Mutating a minibinder against a DUF4783 domain-containing protein

The target is a DUF4783 domain-containing protein from Flavobacterium alkalisoli.

Target sequence: MKKITLLLFLFLGLSSFAQENGVFVVSEGDKKITVVLDTKLPYLELNKPTLLKTYFENIDIKNSSSIARGLRKKEQCGDNCAAWELIIDEKGVVDGYFKITFYYELSGDRENKKMYVSIPVKD

Starting binder sequence: NDEEDEFYNFFRIITKFLRKKLGPKYDKLIEKFGNEVVDEYNKDGFSEELVEKYRSRMDKLIKEAEKQ

A model of the two together, with the target as the first chain:
């Protein structure tokens, strides 16, 4: 019954919110980025290697960069999919969340754009 | 985050300069170079050492391409 509160969260930011099965989604317009943790948990654990995949819709993966402390690219897993290795530590956690920033360019637009997901971190 | 934006601006300037300077023949090599820069930033953060390291690697890339 709190539609206004839900709408304010949507208007306040492009932040993701945790979902069951370790899937985190952010979108702006027709651009969408989906992060899938191999653990299928709705959180990350400190100092534990985690594999994850990123899926890009209407974003050319060649013109994108994924930036987060402890993130390392493993391979491309499809036309718009990349696989990553992630090991987080306390320095990368802000207010109980770990942020991954995605920079990308729009075709015909020389300006860079960004979106991010925030993933809860288990103590 | 200001540090991430500063790094990305630096990264974007370098990779676009390399693409313009070297042309599409070197796109795969430039992509590999770019992935290495992002991986180093993700590991160690943004620093003068990172800038000098990859400026030196960029200069080597250009010299190799210019020899023929």
């Amino acid at each position: 019954m709190k539609k206004i509160t839900l709408l304010l969260f949507l208007f306040l930011g492009l932040s993701s919110f945790a979902q069951e099965n370790g899937v985190f989604v952010v979108s702006e317009g027709d651009k969408k980025i989906t992060v899938v943790l191999d653990t299928k948990l709705p959180y990350l654990e400190l100092n534990k290697p985690t594999l994850l995949k990123t899926y890009f819709e209407n974003i050319d993966i060649k013109n994108s960069s994924s930036i987060a402390r402890g993130l390392r690219k493993k391979e491309q897993c499809g036309d718009n999919c990349a696989a990553w290795e992630l090991i987080i530590d306390e320095k990368g956690v802000v207010d109980g969340y770990f942020k991954i920033t995605f920079y990308y360019e729009l075709s015909g637009d020389r300006e860079n754009k960004k979106m991010y997901v925030s993933i809860p971190v288990k103590d | 985050n200001d540090e991430e934006d500063e790094f990305y601006n630096f990264f974007r300037i370098i990779t676009k300069f390399l693409r313009k300077k070297l042309g599409p023949k070197y796109d795969k090599l430039i992509e590999k170079f770019g992935n290495e820069v992002v991986d180093e930033y993700n590991k160690d953060g943004f620093s003068e050492e990172l800038v000098e390291k990859y400026r030196s690697r960029m200069d080597k890339l250009i010299k190799e391409a210019e020899k023929q």

All structures and binding effects described here are computed predictions, not measurements.

The binder's Asp5, in helix 1, hydrogen-bonds to target Tyr103 and forms a salt bridge with target Lys114. Does D5L compromise predicted binding relative to the starting sequence? Yes, severely, and the mutation is dropped. The mutant cannot be placed reliably on the target, but leucine's side chain has no charge or hydrogen-bonding group, which probably explains the loss.

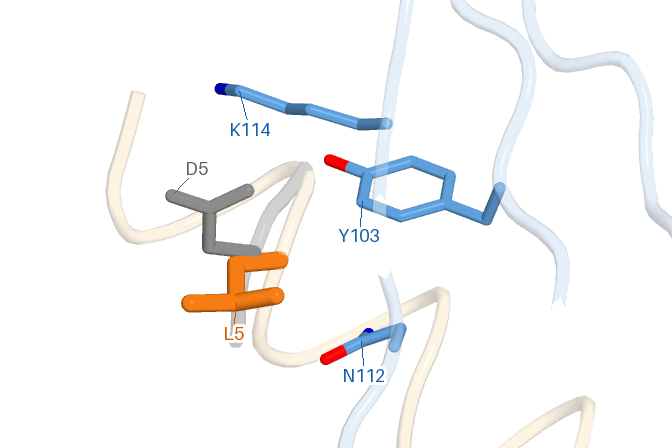
D5L beside target Tyr103, Asn112 and Lys114, with the old side chain gray, the new one orange and target residues blue. These views use one predicted model apiece and draw its polar contacts as dashes; only those that persist from model to model count as bonds in the text.

How would binding shift if the binder took on Y8F, removing the hydroxyl from a helix 1 tyrosine that rests against target Tyr103 and Asn112? It is predicted to stay about level, so Tyr8 remains. Phenylalanine keeps both contacts, suggesting that the ring does most of the work in this sequence.

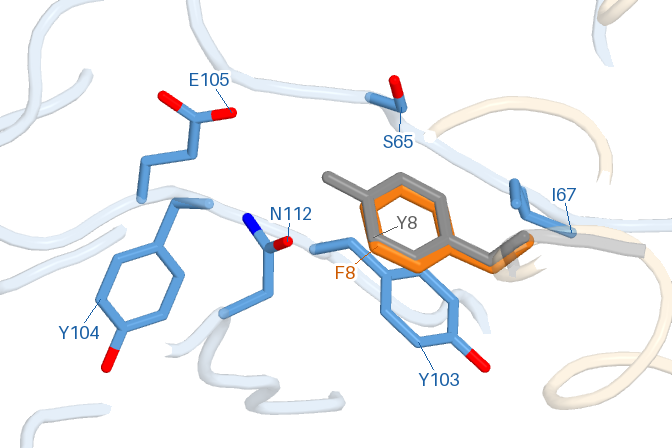
Y8F with target Ser65, Ile67, Tyr103 and Asn112.

True or false: F11N, replacing a helix 1 residue that only grazes target Ser65, strengthens predicted binding. False; it is essentially unchanged, and Phe11 stays. Asparagine makes no lasting contact with the target, but there was apparently little to lose here.

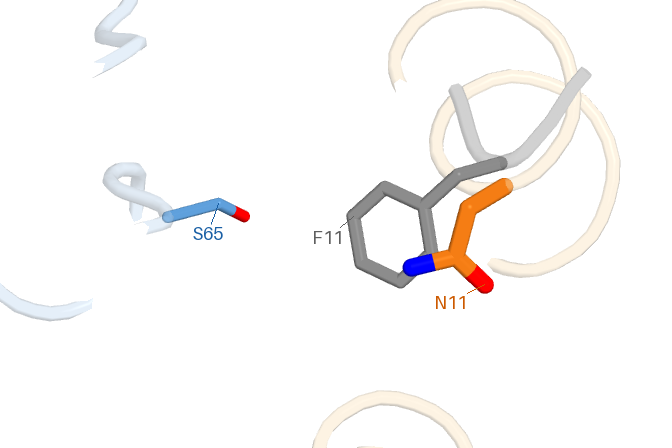
F11N near target Ser65.

What would you expect if D5W put a bulky ring in place of the aspartate that binds target Tyr103 and Lys114? Expect weaker binding, so Asp5 stays. No dependable bound arrangement emerges. Like leucine, tryptophan cannot form the salt bridge, which points to a preference for the acidic side chain.

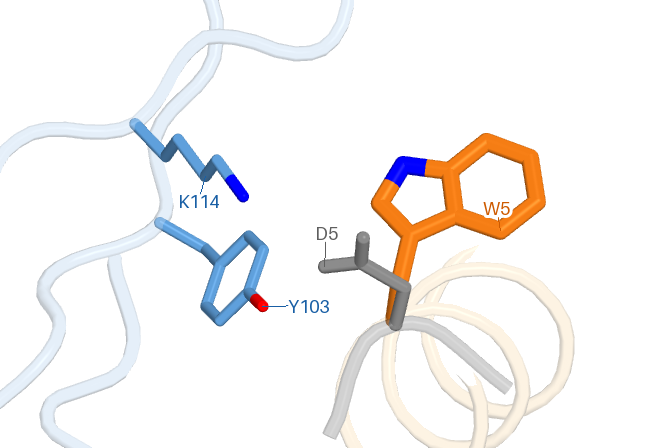
D5W with target Tyr103 and Lys114.

The binder's Asp39, in helix 2, brushes target Arg72 and Lys73. With D39N, is binding tightened or loosened? Tightened, according to the prediction, and this mutant becomes the parent sequence for further mutations. Asn39 lies against target Arg72 and hydrogen-bonds to the backbone of Lys73. An acid might seem the natural partner for two basic residues, but an amide can donate a hydrogen bond as well as accept one, which may suit this strand's backbone better.

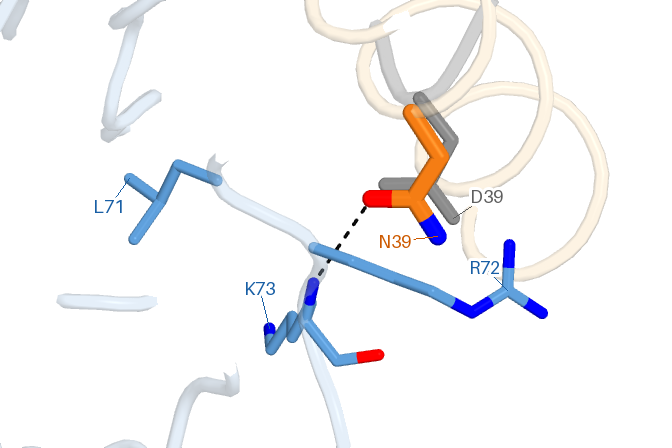
D39N with target Leu71, Arg72 and Lys73.

The binder's Tyr8 now touches target Ser65, Ile67, Tyr103 and Asn112. Does Y8F compromise binding relative to this parent sequence? Yes, predicted binding weakens, and tyrosine is retained. The ring trades target Ile67 for Leu106, while binder Arg12 loses its salt bridge to target Glu105 and its hydrogen bond to the backbone of Arg110. The hydroxyl may help position the helix, even without an evident bonding partner.

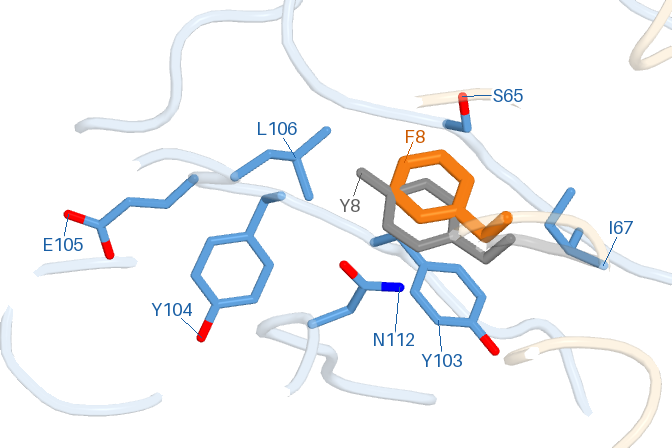
Y8F with target Ser65, Ile67, Tyr103, Glu105, Leu106 and Asn112.

How would binding shift with F7Y, which adds a hydroxyl to the helix 1 ring lying against target Ile67? It is predicted to weaken sharply, so Phe7 stays. Tyrosine still reaches Ile67, though binder Arg12 loses its bond to the backbone of target Arg110. The contacts do not explain so large a drop; a polar group may be costly in these nonpolar surroundings.

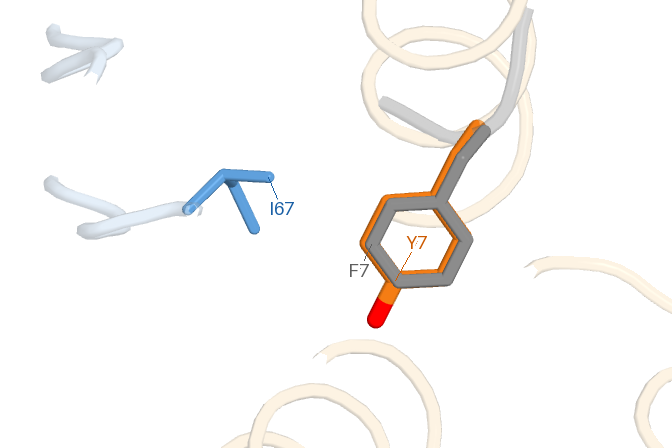
F7Y beside target Ile67.

True or false: F7R, swapping that same partner of target Ile67 for a charged residue, strengthens predicted binding. False; it gets much weaker, and the parent sequence stands. Arginine finds no steady partner on the target, and binder Glu4 loses its contacts with target Ile67 and Thr101. A flexible, charged side chain is probably a poor cover for a hydrophobic patch.

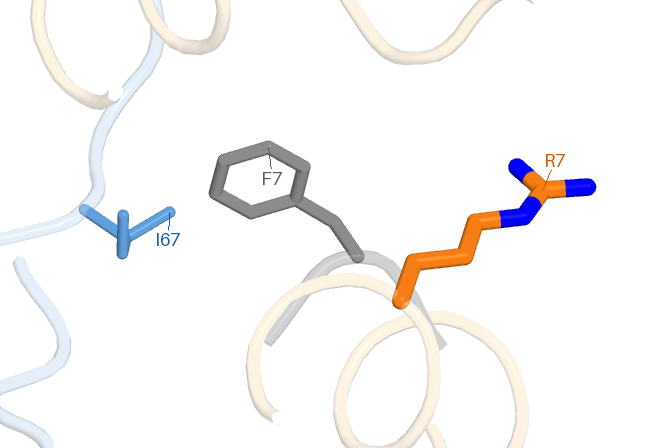
F7R beside target Ile67.

The binder's Tyr41 leans on target Ile67 from helix 2. What would you expect from Y41I? Expect weaker binding; the mutation is not kept. Isoleucine falls out of steady contact, and although binder Val38 now meets Ile67, binder Glu4 lets go of target Ile67 and Thr101. The shorter side chain seems to lack the ring's reach.

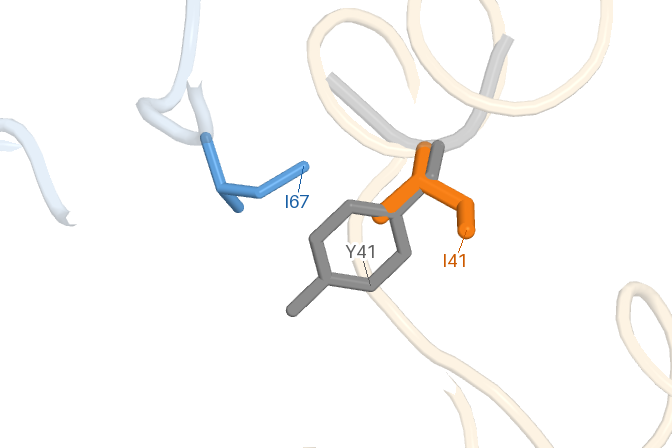
Y41I beside target Ile67.

With F7V, where a small hydrophobic residue replaces the ring on target Ile67, is binding tightened or loosened? Loosened, as modelled, so Phe7 remains. Valine makes no persistent target contact, suggesting that this position needs size and shape as well as nonpolar character.

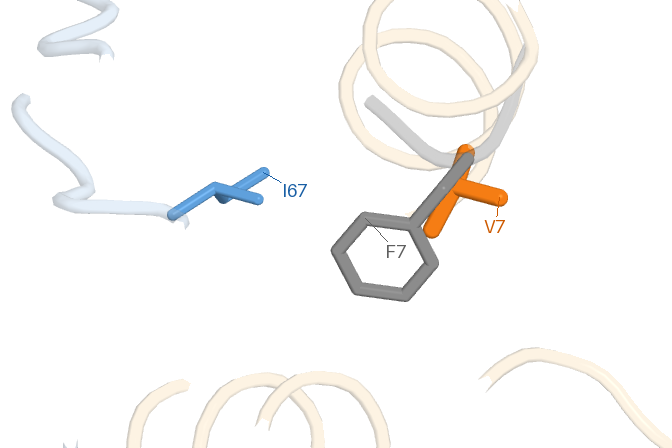
F7V beside target Ile67.

Does Y8P, replacing the tyrosine that sits on target Ser65, Ile67, Tyr103 and Asn112, compromise binding relative to the parent sequence? Yes, the predicted loss is large, and the mutant is set aside. Of those contacts, proline keeps only Tyr103, and binder Arg12 loses its salt bridge to target Glu105. Proline offers less surface and lacks a backbone amide hydrogen, so it may also distort helix 1.

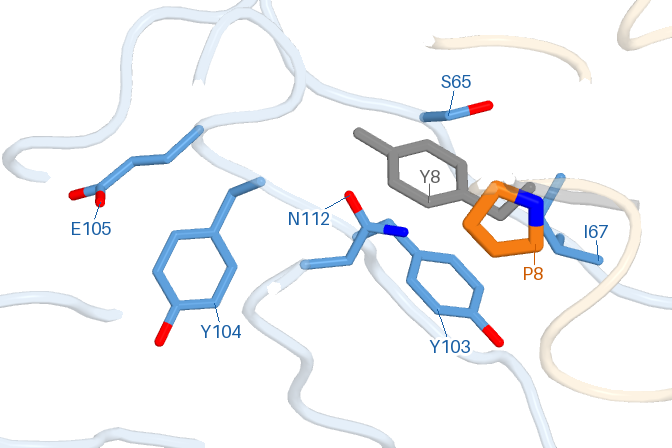
Y8P with target Ser65, Ile67, Tyr103, Glu105 and Asn112.

The binder's Asn42, in helix 2, hydrogen-bonds to the target backbone at Ser66, Ala68 and Leu71 and nestles against Ile67, while its own backbone bonds to that of target Gly70. How would binding shift with N42Q? It is predicted to weaken greatly, and Asn42 is retained. The mutant's placement is uncertain, but glutamine's extra methylene probably pushes the amide out of register with this turn of the target.

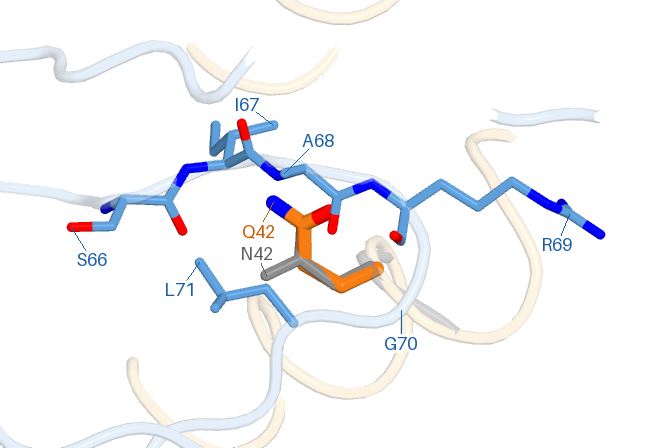
N42Q laid onto the parent sequence's pose, with target residues Ser66 through Leu71.

True or false: N9Q, lengthening a helix 1 side chain that just skims target Asn112, strengthens predicted binding. False; it is about the same, and Asn9 stays. Glutamine makes no stable target contact. The swap that is so costly at binder position 42 seems harmless at the interface's edge.

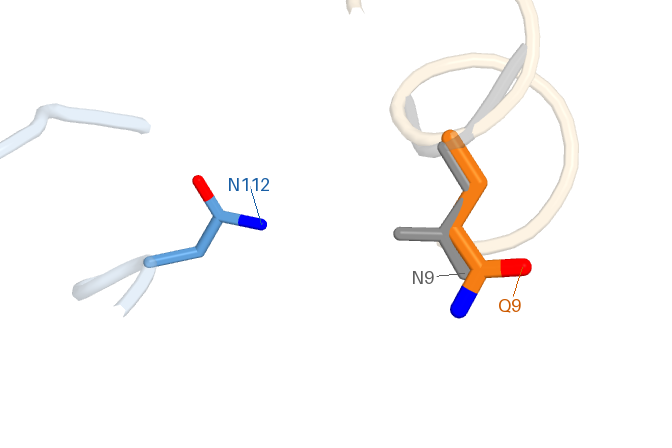
N9Q near target Asn112.

The binder's Val38, in helix 2, makes only glancing contact with target Ser65, Ser66 and Ile67. What would you expect from V38N? Expect much stronger binding; V38N joins D39N in the parent sequence. Asn38 fits against target Ser65 and hydrogen-bonds both to it and to the backbone of Ser66. Binder Tyr8 also gains a hydrogen bond to the backbone of target Asn63. The amide likely satisfies polar groups that valine cannot.

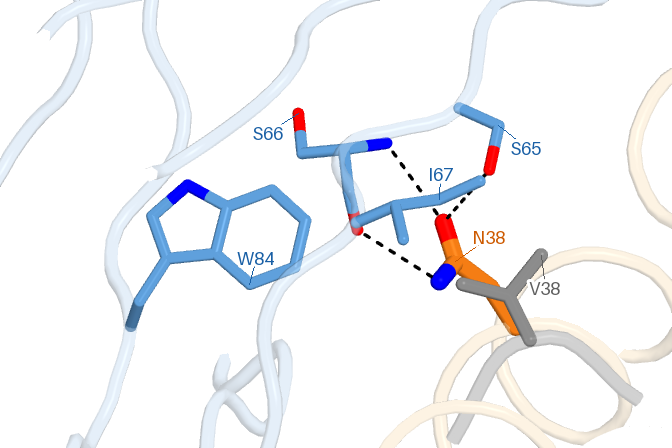
V38N with target Ser65, Ser66, Ile67 and Trp84.

Besides its bond to target Asn63, binder Tyr8 now contacts target Ser64, Ser65, Tyr103 and Asn112. With Y8F, is binding tightened or loosened? Greatly loosened, by the prediction, so Tyr8 stays. Phenylalanine touches target Ser65, Ile67 and Tyr103 but cannot bond to Asn63, and binder Glu4 and Phe7 come away from Ile67. The hydroxyl, dispensable in the starting sequence, probably matters most here because it has a partner.

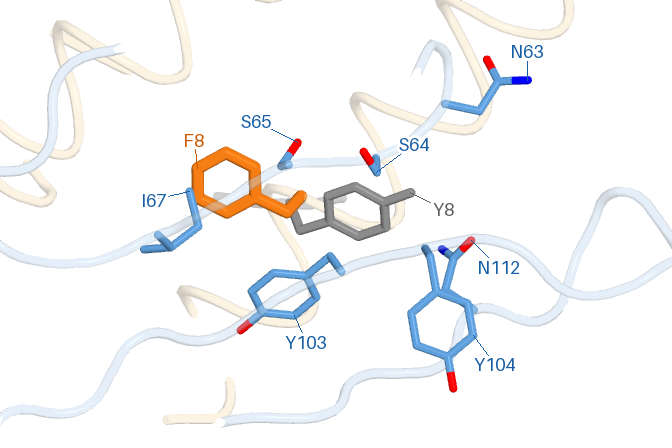
Y8F with target Asn63, Ser64, Ser65, Ile67 and Tyr103.

Does F7I, exchanging the ring on target Ile67 for a branched hydrophobic residue, compromise binding relative to the parent sequence? Yes, computed binding falls steeply, and the mutation is discarded. Isoleucine has no steady hold on the target, and binder Phe11 loses the contacts it now makes with target Asn63, Ser64 and Ser65. Binder Phe7 may both cover Ile67 and brace Phe11, one helical turn away.

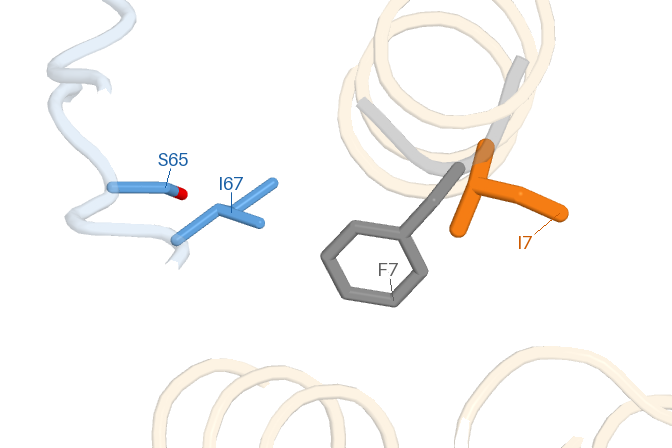
F7I with target Ser65 and Ile67.

The best design carries V38N and D39N and is predicted to bind far better than the starting one.

Final binder sequence: NDEEDEFYNFFRIITKFLRKKLGPKYDKLIEKFGNEVNNEYNKDGFSEELVEKYRSRMDKLIKEAEKQ

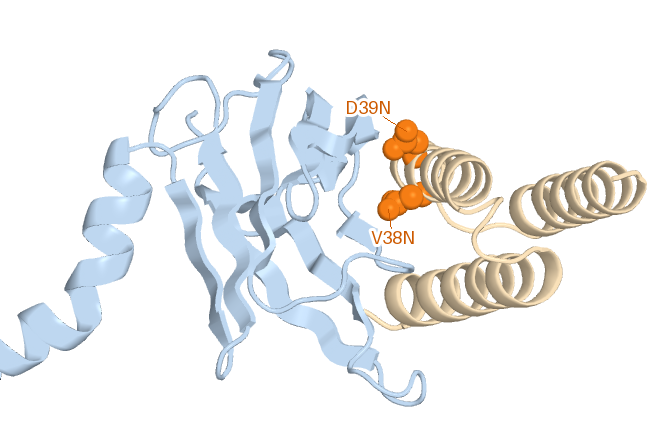
The final complex, with the target pale blue, the binder pale orange and the V38N and D39N side chains as orange spheres.

Against this target, the predictions favor asparagines at binder positions 38, 39 and 42, where short amides hydrogen-bond to the target's Ser65 to Lys73 stretch, largely through its backbone. They favor aromatic rings against target Ile67, with phenylalanine at binder position 7 and tyrosine at 41. Helix 1 also does best with Asp5 for target Tyr103 and Lys114, and with Tyr8, whose ring covers target Tyr103 while its hydroxyl reaches Asn63.

The predictions argue against hydrophobic replacements for binder Asp5, smaller or more polar replacements for Phe7, phenylalanine or proline for Tyr8, isoleucine for Tyr41 and a longer amide for Asn42. Binder positions 9 and 11 each tolerate the one mutation tried, but Phe11 joins the interface in the final design, so that tolerance, like the early tolerance at Tyr8, may not carry over.